Nanobody design against a YcfA family protein from an Anaerolineae bacterium

Target sequence: MRWKNIKARDLQILIGKLDLKDGKNRSAPHRKYWYYLDGKKHHRITLPNIHGGSGSISTGFLQKIRNQLSVTNPQFIDLINCPLSAKEYEKIIRNK

Starting nanobody (VHH): QVQLQESGGGLVQAGSSLRLACAATGSISSFNYIGWYRQAPGKQRGMVAIIARDGDTYYADSVKGRFTISRDNAKNTVYLQMNSLKPEDTATYYCHARYVNYYGDDYDRYDYWGQGTQVTVSS

Co-folded model of the target and the binder:
């Protein structure tokens, strides 16, 4: 499945949907966020500067984000485009 | 073509409440997401609150506990109840809808925006 029309602003959906928490104190153009499971930091996701809004994101960077989320290409698209819920993502993570 | 019309913006004092409405042409139950973004002067447009097709809601951290998004499918309208308003909430609020049409392992994505409604919160 090809990733098309995914922009920096779309990553705000991931942050809100997965309740990602900003790690603060960045030293590079990328921000580090944490996914929490059972109230504890579980894994880290590195995102580009999402304040650029409509800026494009390279395919290589999108692949890195997908890998950090531990999801397939269709699941990644479904997180951004809707059908994969936060609860379904939690189930994916717990089964790994 | 989908059209979105915002209403309910205004000038209010800090601590006040406002309720925004977004009326849509067509059935809002068909959208993958519908909700609200905002843009303050000198800042980028950012997500405030969205409703997914299945009814799940998602919020920016800055508005959690103060803002509530809801929808009325029969009226094709989405609402944003904004309580405990702060000067930092001052922005143009835009209604946004996303429709995705899947074809096997490919898709077409459509994003629709309203013209915006101004919310100004004075201290």
């Amino acid at each position: 499945m090809r990733w098309k029309n995914i922009k920096a602003r779309d990553l705000q959906i991931l942050i809100g949907k997965l309740d990602l928490k900003d790690g603060k104190n960045r030293s590079a153009p990328h921000r580090k966020y944490w996914y929490y499971l059972d109230g504890k930091k579980h894994h880290r996701i590195t995102l580009p500067n999402i304040h650029g809004g409509s800026g494009s994101i390279s395919t290589g960077f999108l692949q890195k984000i997908r890998n950090q989320l531990s999801v397939t290409n269709p699941q990644f698209i479904d997180l951004i485009n809707c059908p994969l819920s936060a609860k379904e993502y939690e189930k994916i993570i717990r089964n790994k | 073509q989908v059209q979105l019309q915002e209403s309910g913006g205004g000038l209010v004092q800090a601590g006040s409440s406002l309720r925004l409405a977004c009326a849509a042409t067509g059935s809002i139950s068909s959208f993958n997401y519908i909700g609200w973004y905002r843009q303050a002067p000198g800042k980028q447009r950012g997500m405030v609150a969205i409703i997914a097709r299945d009814g799940d809601t998602y919020y920016a951290d800055s508005v959690k506990g103060r803002f509530t998004i809801s929808r009325d499918n029969a009226k094709n309208t989405v609402y944003l109840q904004m309580n405990s308003l702060k000067p930092e909430d001052t922005a143009t609020y835009y209604c946004h809808a996303r429709y995705v049409n899947y074809y096997g392992d490919d898709y077409d994505r459509y994003d629709y925006w309203g013209q915006g409604t101004q919310v100004t919160v004075s201290s």

Numbering runs sequentially along each chain, not by an antibody scheme. All structures here are computer models, and every effect on binding is predicted from them rather than measured.

The site includes the target's N-terminal loop (R2 to I6), the helical stretches R9 to K17 and I77 to N81, and the loops at H51 and C82. The nanobody's CDR3 starts out against the N-terminal loop and both helices, CDR1 lies mainly near target I80 to C82, and CDR2 and the framework cover much of the first helix. Each mutant is a change to the binder, made on and compared with the incumbent, the best design so far.

1. Y58→K + Y102→K + D105→S is a far poorer predicted binder than the starting design. Binder Y58 rests against target G16 and K17, Y102 hydrogen-bonds to target D78 and touches P83, and D105 only grazes the target's N-terminus. The mutant cannot be placed reliably on the target. Losing both aromatic contacts may be the cause, but the changes cannot be separated.

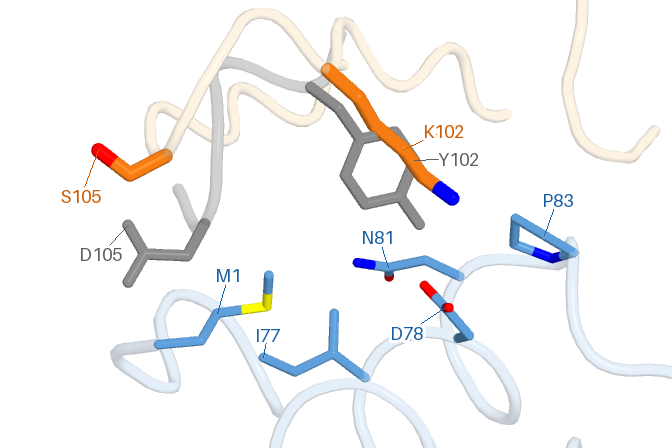
Y102→K and D105→S laid onto the earlier pose near target M1, D78 and P83, with old side chains gray, new ones orange and target residues blue. Only one of the repeated predictions is pictured each time, with dashes for its possible hydrogen bonds; the text goes by what most predictions agree on, which may be fewer bonds.

2. Y33→N + V100→A + D106→Y ranks far worse, and its position on the target is uncertain. In the incumbent, Y33 nestles among target I13, I80, N81 and C82 and hydrogen-bonds to K17 and nearby backbone. Binder V100 touches target N81, while D106 pairs with target R2 and K4. Shortening the first two and neutralizing the third plausibly removes too much support at once.

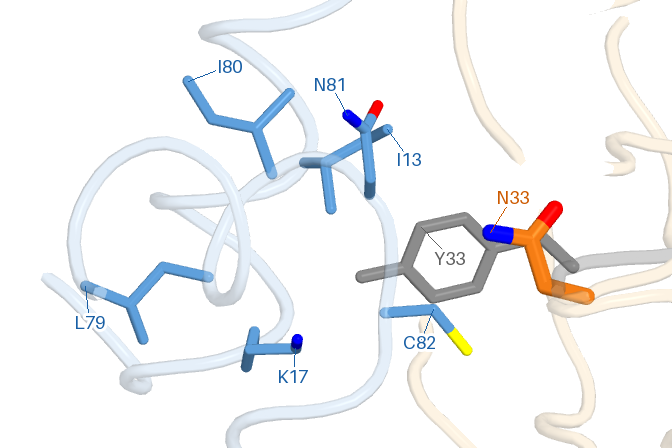
Y33→N beside target I13, K17 and L79 to C82.

3. D108→F ranks about level with the incumbent, which stays. The CDR3 aspartate forms a salt bridge with target K4, whereas the phenylalanine finds no lasting contact. That bridge appears dispensable, perhaps because binder D106 also pairs with K4.

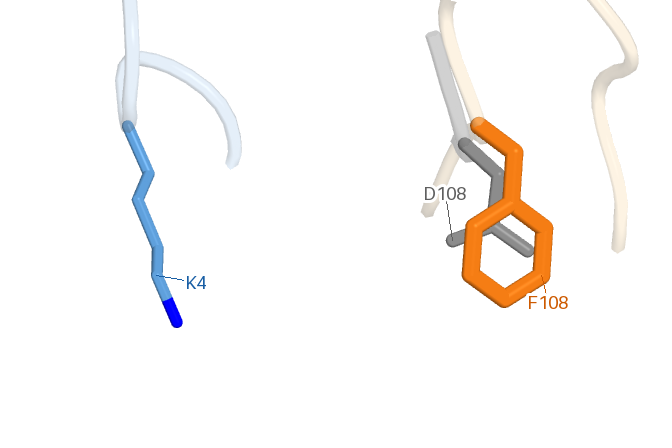
D108→F next to target K4.

4. Y102→R is predicted to bind better and becomes the incumbent. The tyrosine's hydrogen bond to target D78 and contact with P83 give way to a salt bridge with D78. A long, positive side chain probably suits this acidic spot on the helix better than a neutral hydroxyl. Elsewhere, binder R109 gains a hydrogen bond to target N81, and binder D61 loses its bridge to target K21.

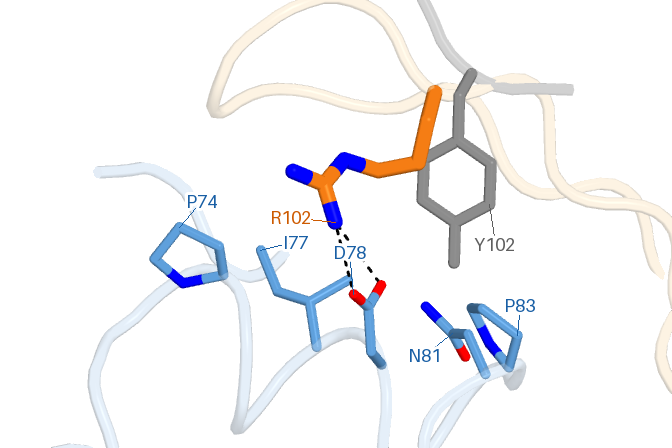
Y102→R near target P74, D78 and P83.

5. R98→Y ranks worse. At the base of CDR3, the arginine forms a salt bridge with target D10. The tyrosine instead touches target I13 and hydrogen-bonds to N81 and the I80 backbone. Contacts around target R9 also shift: binder D111 and W113 engage it, Y37 leaves it, and R109 brings a like charge close. The new contacts seem not to repay the lost bridge and this rearrangement.

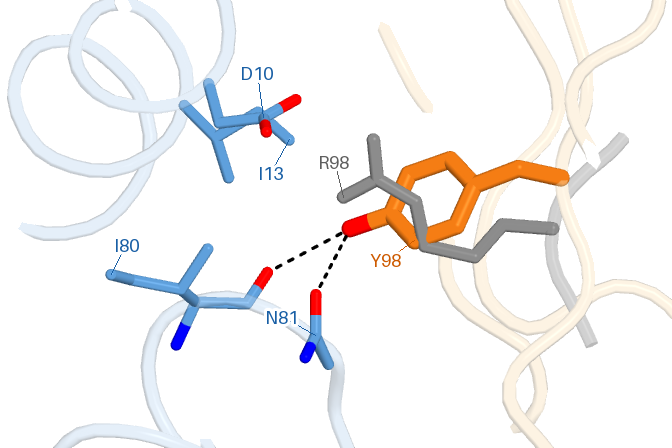
R98→Y among target D10, I13, I80 and N81.

6. R102→F + Y107→F + R109→A is predicted to bind far worse. Binder F102 touches target N81 in place of the D78 bridge. F107 stays against target I77, but its backbone bonding moves from K4 to N5. A109 barely reaches target N5, giving up the arginine's bonds to N5, D10 and N81. CDR3 loses polar anchors at several points, and no single loss can be blamed.

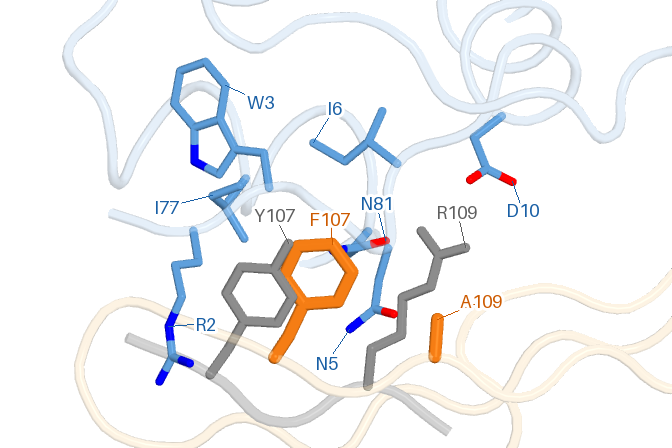
Y107→F and R109→A near target N5, I6, D10, I77 and N81.

7. D105→T leaves predicted binding essentially unchanged, and the incumbent stands. The aspartate lies against target M1, and the threonine only brushes it. This edge of CDR3 seems to contribute little.

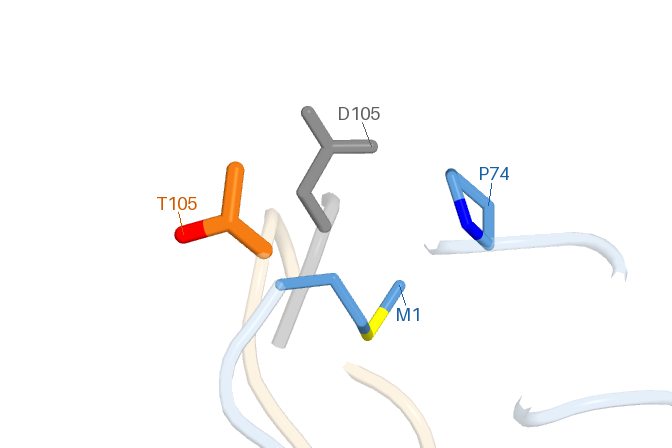
D105→T with target M1 and P74.

8. F31→M + Y33→M + R109→I is a better predicted binder, and all three changes are carried forward. Binder position 31 has no persistent contact before or after. M33 keeps target N81 and C82 but gives up I13, I80 and the tyrosine's hydrogen bonds. I109 sits loosely near target K4, I6 and N81, without the D10 bridge. Meanwhile binder A52 reaches target C82, Y58 reaches I13, and Q44 trades its contacts with H51 and G52 for a hydrogen bond to the G53 backbone. The changed residues mostly lose contacts, so the gain may reflect a reseating of the nanobody, and no one change can take the credit.

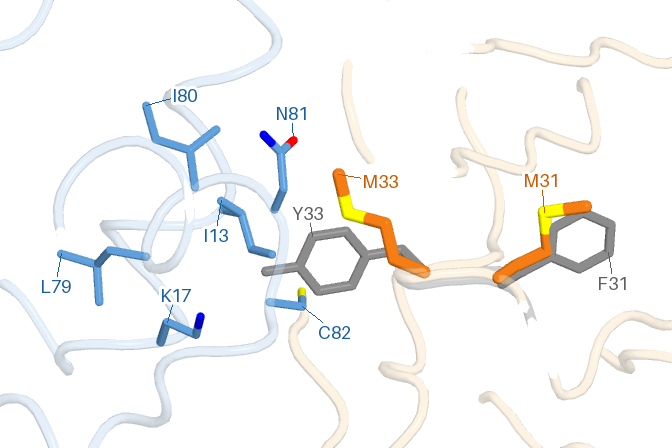
Y33→M and F31→M, with target I13, K17 and L79 to C82.

9. M33→H gives a poorer predicted binder. The histidine keeps the methionine's contacts with target N81 and C82 and adds I13, while binder Y58 loses I13. A rigid ring may fit here less easily than a flexible chain, though the contacts alone do not settle it.

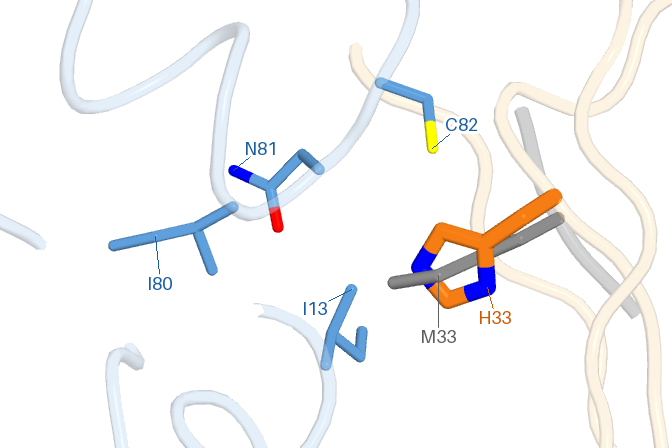
M33→H among target I13, I80, N81 and C82.

10. Y107→E ranks far worse. The tyrosine lies against target K4 and I77 and makes backbone hydrogen bonds with K4. The glutamate retains only I77, and binder Q44 loses its bond to target G53. Although a negative charge might seem to suit a nearby lysine, the ring probably matters more, covering nonpolar surface and holding the loop where those bonds can form.

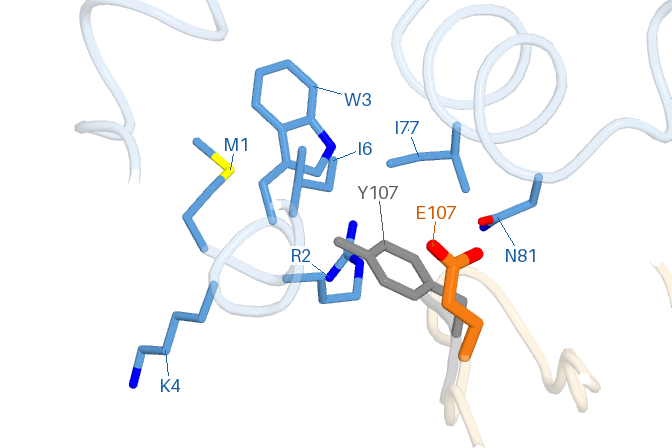
Y107→E near target K4, I6 and I77.

11. Y58→Q is predicted to bind far worse, with no dependable binding arrangement. In the incumbent, this CDR2 tyrosine lies across target I13 and K17. Glutamine lacks the broad, flat face that suits an isoleucine and a lysine's hydrocarbon stem. This suggests that the ring is a main support, and that its loss may also have hurt the first mutant.

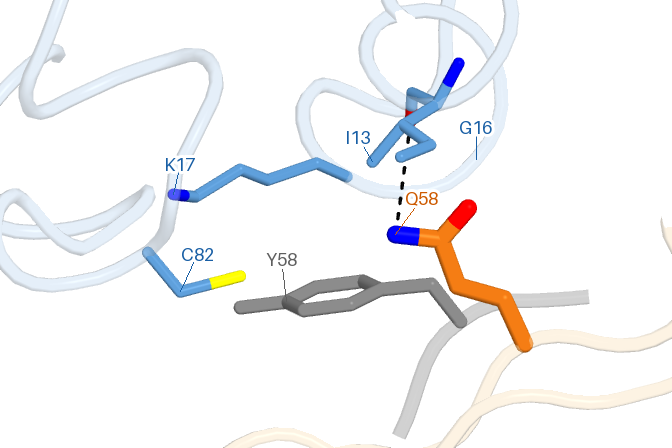
Y58→Q beside target I13, G16 and K17.

12. D54→P is a far poorer predicted binder. The aspartate only skims target S85, and the proline makes no regular contact, so the direct loss explains little. Binder Y37 also loses target R9, and Q44 loses its bond to G53. Proline may distort the CDR2 turn and shift the whole nanobody.

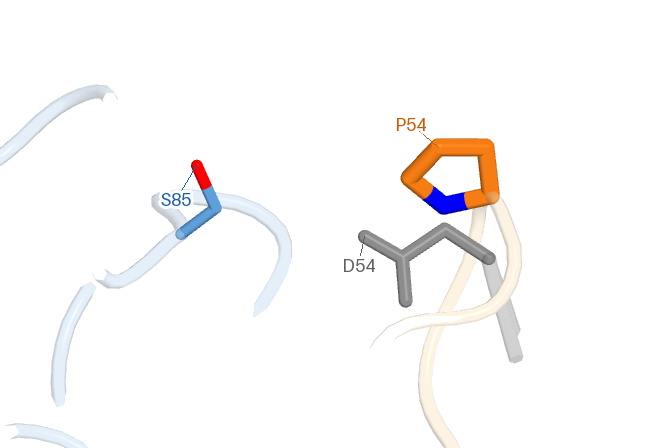
D54→P near target S85.

13. R102→S + D105→N + I109→V ranks far below the incumbent. Binder R102 bridges to target D78 and also contacts P74, including its backbone, whereas serine reaches neither. Binder positions 105 and 109 have only marginal contacts to lose. The missing arginine is therefore the likeliest cause, though it is not isolated here.

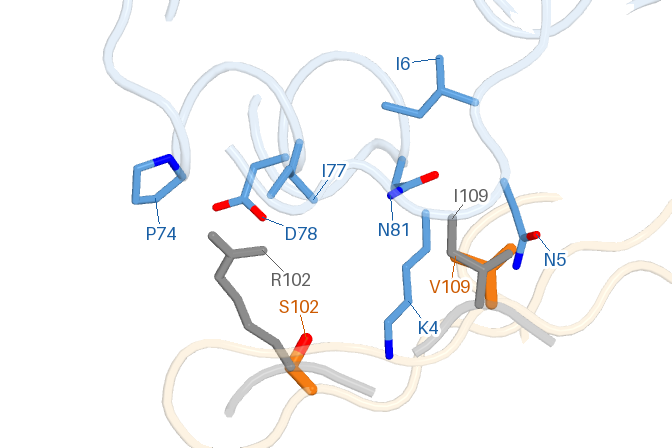
R102→S and I109→V, with target K4, N5, P74 and D78.

14. A52→K + R98→Y + D108→E is predicted to bind far worse and yields no trustworthy placement. In the incumbent, A52 sits against target C82, R98 bonds to target D10 and N81, and D108 pairs with target K4. R98→Y already ranks worse alone, and a lysine may crowd the alanine's space. The glutamate keeps its predecessor's charge and seems the mildest change.

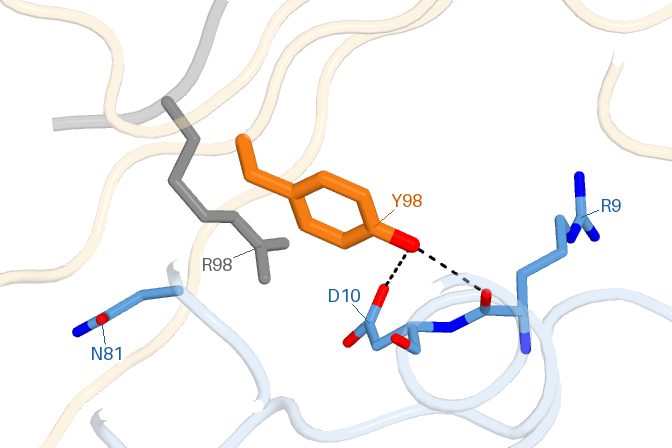
R98→Y near target R9, D10 and N81.

15. R102→Y + Y103→G + D105→G ranks far worse. The restored tyrosine again hydrogen-bonds to target D78 and touches P83, at the cost of the salt bridge and the P74 contacts. Both glycines lose the faint target contacts of the residues they replace. Undoing the change from mutant 4 probably contributes, and the glycines may also make CDR3 too mobile.

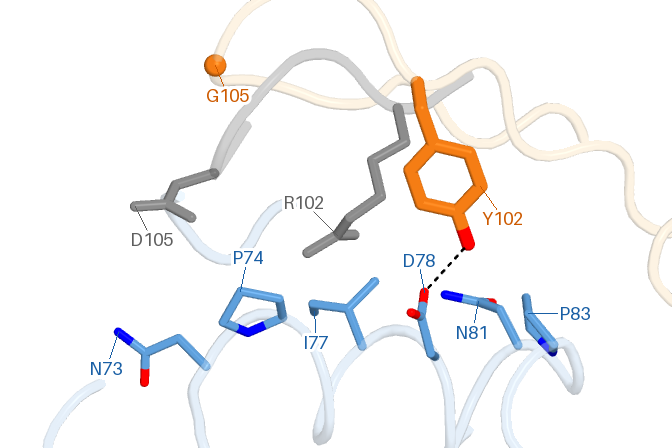
R102→Y and D105→G near target P74, D78 and P83.

16. M33→V makes a far poorer predicted binder. The methionine touches target N81 and C82, but the valine reaches only C82. A short, branched side chain apparently cannot span the gap, so hydrophobicity alone seems insufficient here.

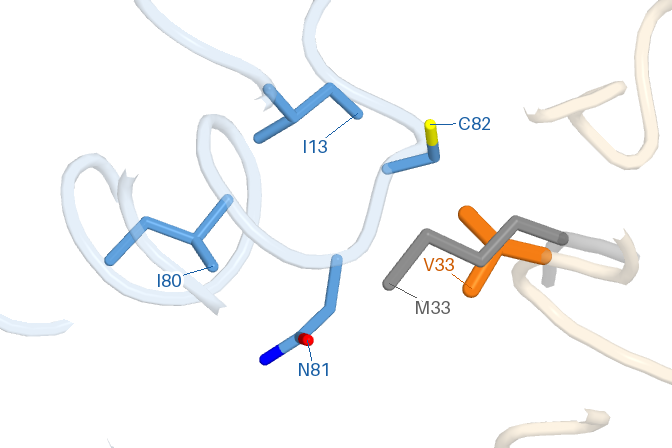
M33→V with target I13, I80, N81 and C82.

17. D54→S + R98→G + Y107→D ranks far worse, and the modelled complex is unreliable. Binder D54 has little contact to lose, but R98 holds target D10 and N81, and Y107 holds target K4 and I77. Removing both CDR3 anchors is a plausible explanation, though their shares are unknown.

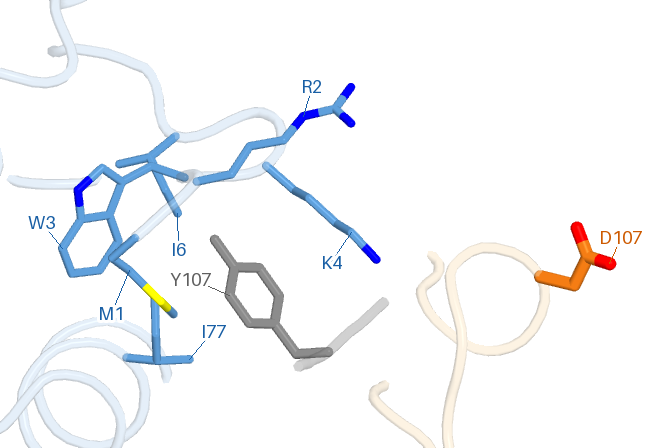
Y107→D laid onto the earlier pose, near target K4, I6 and I77.

18. M33→K is predicted to bind better and takes over as the incumbent. The lysine keeps target N81, lets go of C82 and adds a hydrogen bond to the I80 backbone. Binder R98 also gains a bond to the target N5 backbone, and I109 settles against N5. Lysine offers methionine's reach and flexibility with a charged tip, which likely suits the exposed carbonyls at the end of this helix.

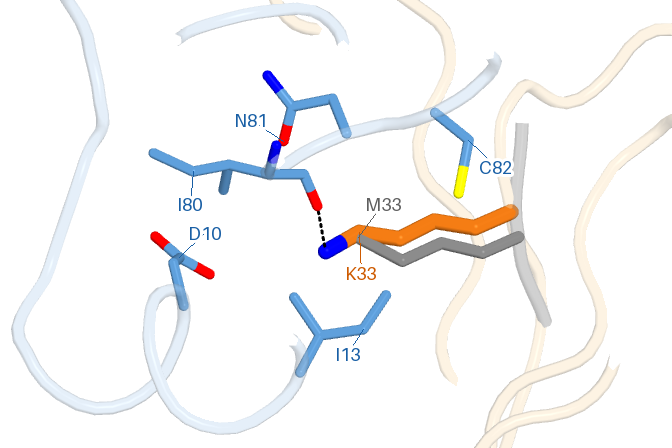
M33→K near target I13, I80, N81 and C82.

19. Y107→D ranks worse, so the incumbent holds. The aspartate barely meets target K4 and I77, and the tyrosine's backbone bonds with K4 disappear. Binder D106 and D108 both lose their bridges to K4, and R98 loses its bond to target N5. As with glutamate, the result suggests that the ring organizes this part of CDR3 in a way an acid cannot.

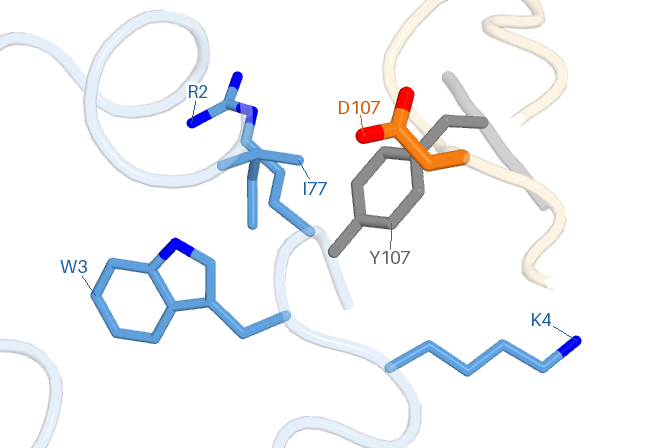
Y107→D beside target R2, W3, K4 and I77.

The best design is mutant 18, which carries F31→M + Y33→K + Y102→R + R109→I relative to the start. It is a far better predicted binder than the starting design, and its interface is modelled with confidence.

Final sequence: QVQLQESGGGLVQAGSSLRLACAATGSISSMNKIGWYRQAPGKQRGMVAIIARDGDTYYADSVKGRFTISRDNAKNTVYLQMNSLKPEDTATYYCHARYVNRYGDDYDIYDYWGQGTQVTVSS

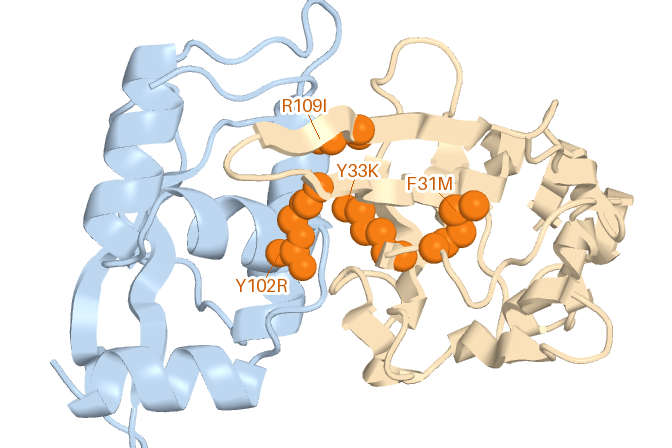
The final complex, with the target pale blue, the binder pale orange and side chains that differ from the start as orange spheres.

Against this target, the predictions favor arginines facing the acidic helical residues: binder R98 for target D10, and R102 for target D78. They favor tyrosine at binder 58, over target I13 and K17, and at binder 107, against target K4 and I77. Binder 33 does best with a long, flexible side chain, particularly a lysine that bonds to the target I80 backbone. The models also keep binder Y37, Q44 and M47 against target R9, the H51 loop and Q12, although these framework positions are untested.

Binder 105 and 108 each tolerate the one change tried alone, and the merits of M31 and I109 remain unseparated. The predictions argue against acids at binder 107, glutamine at 58, tyrosine at 98, valine or histidine at 33, and proline at 54.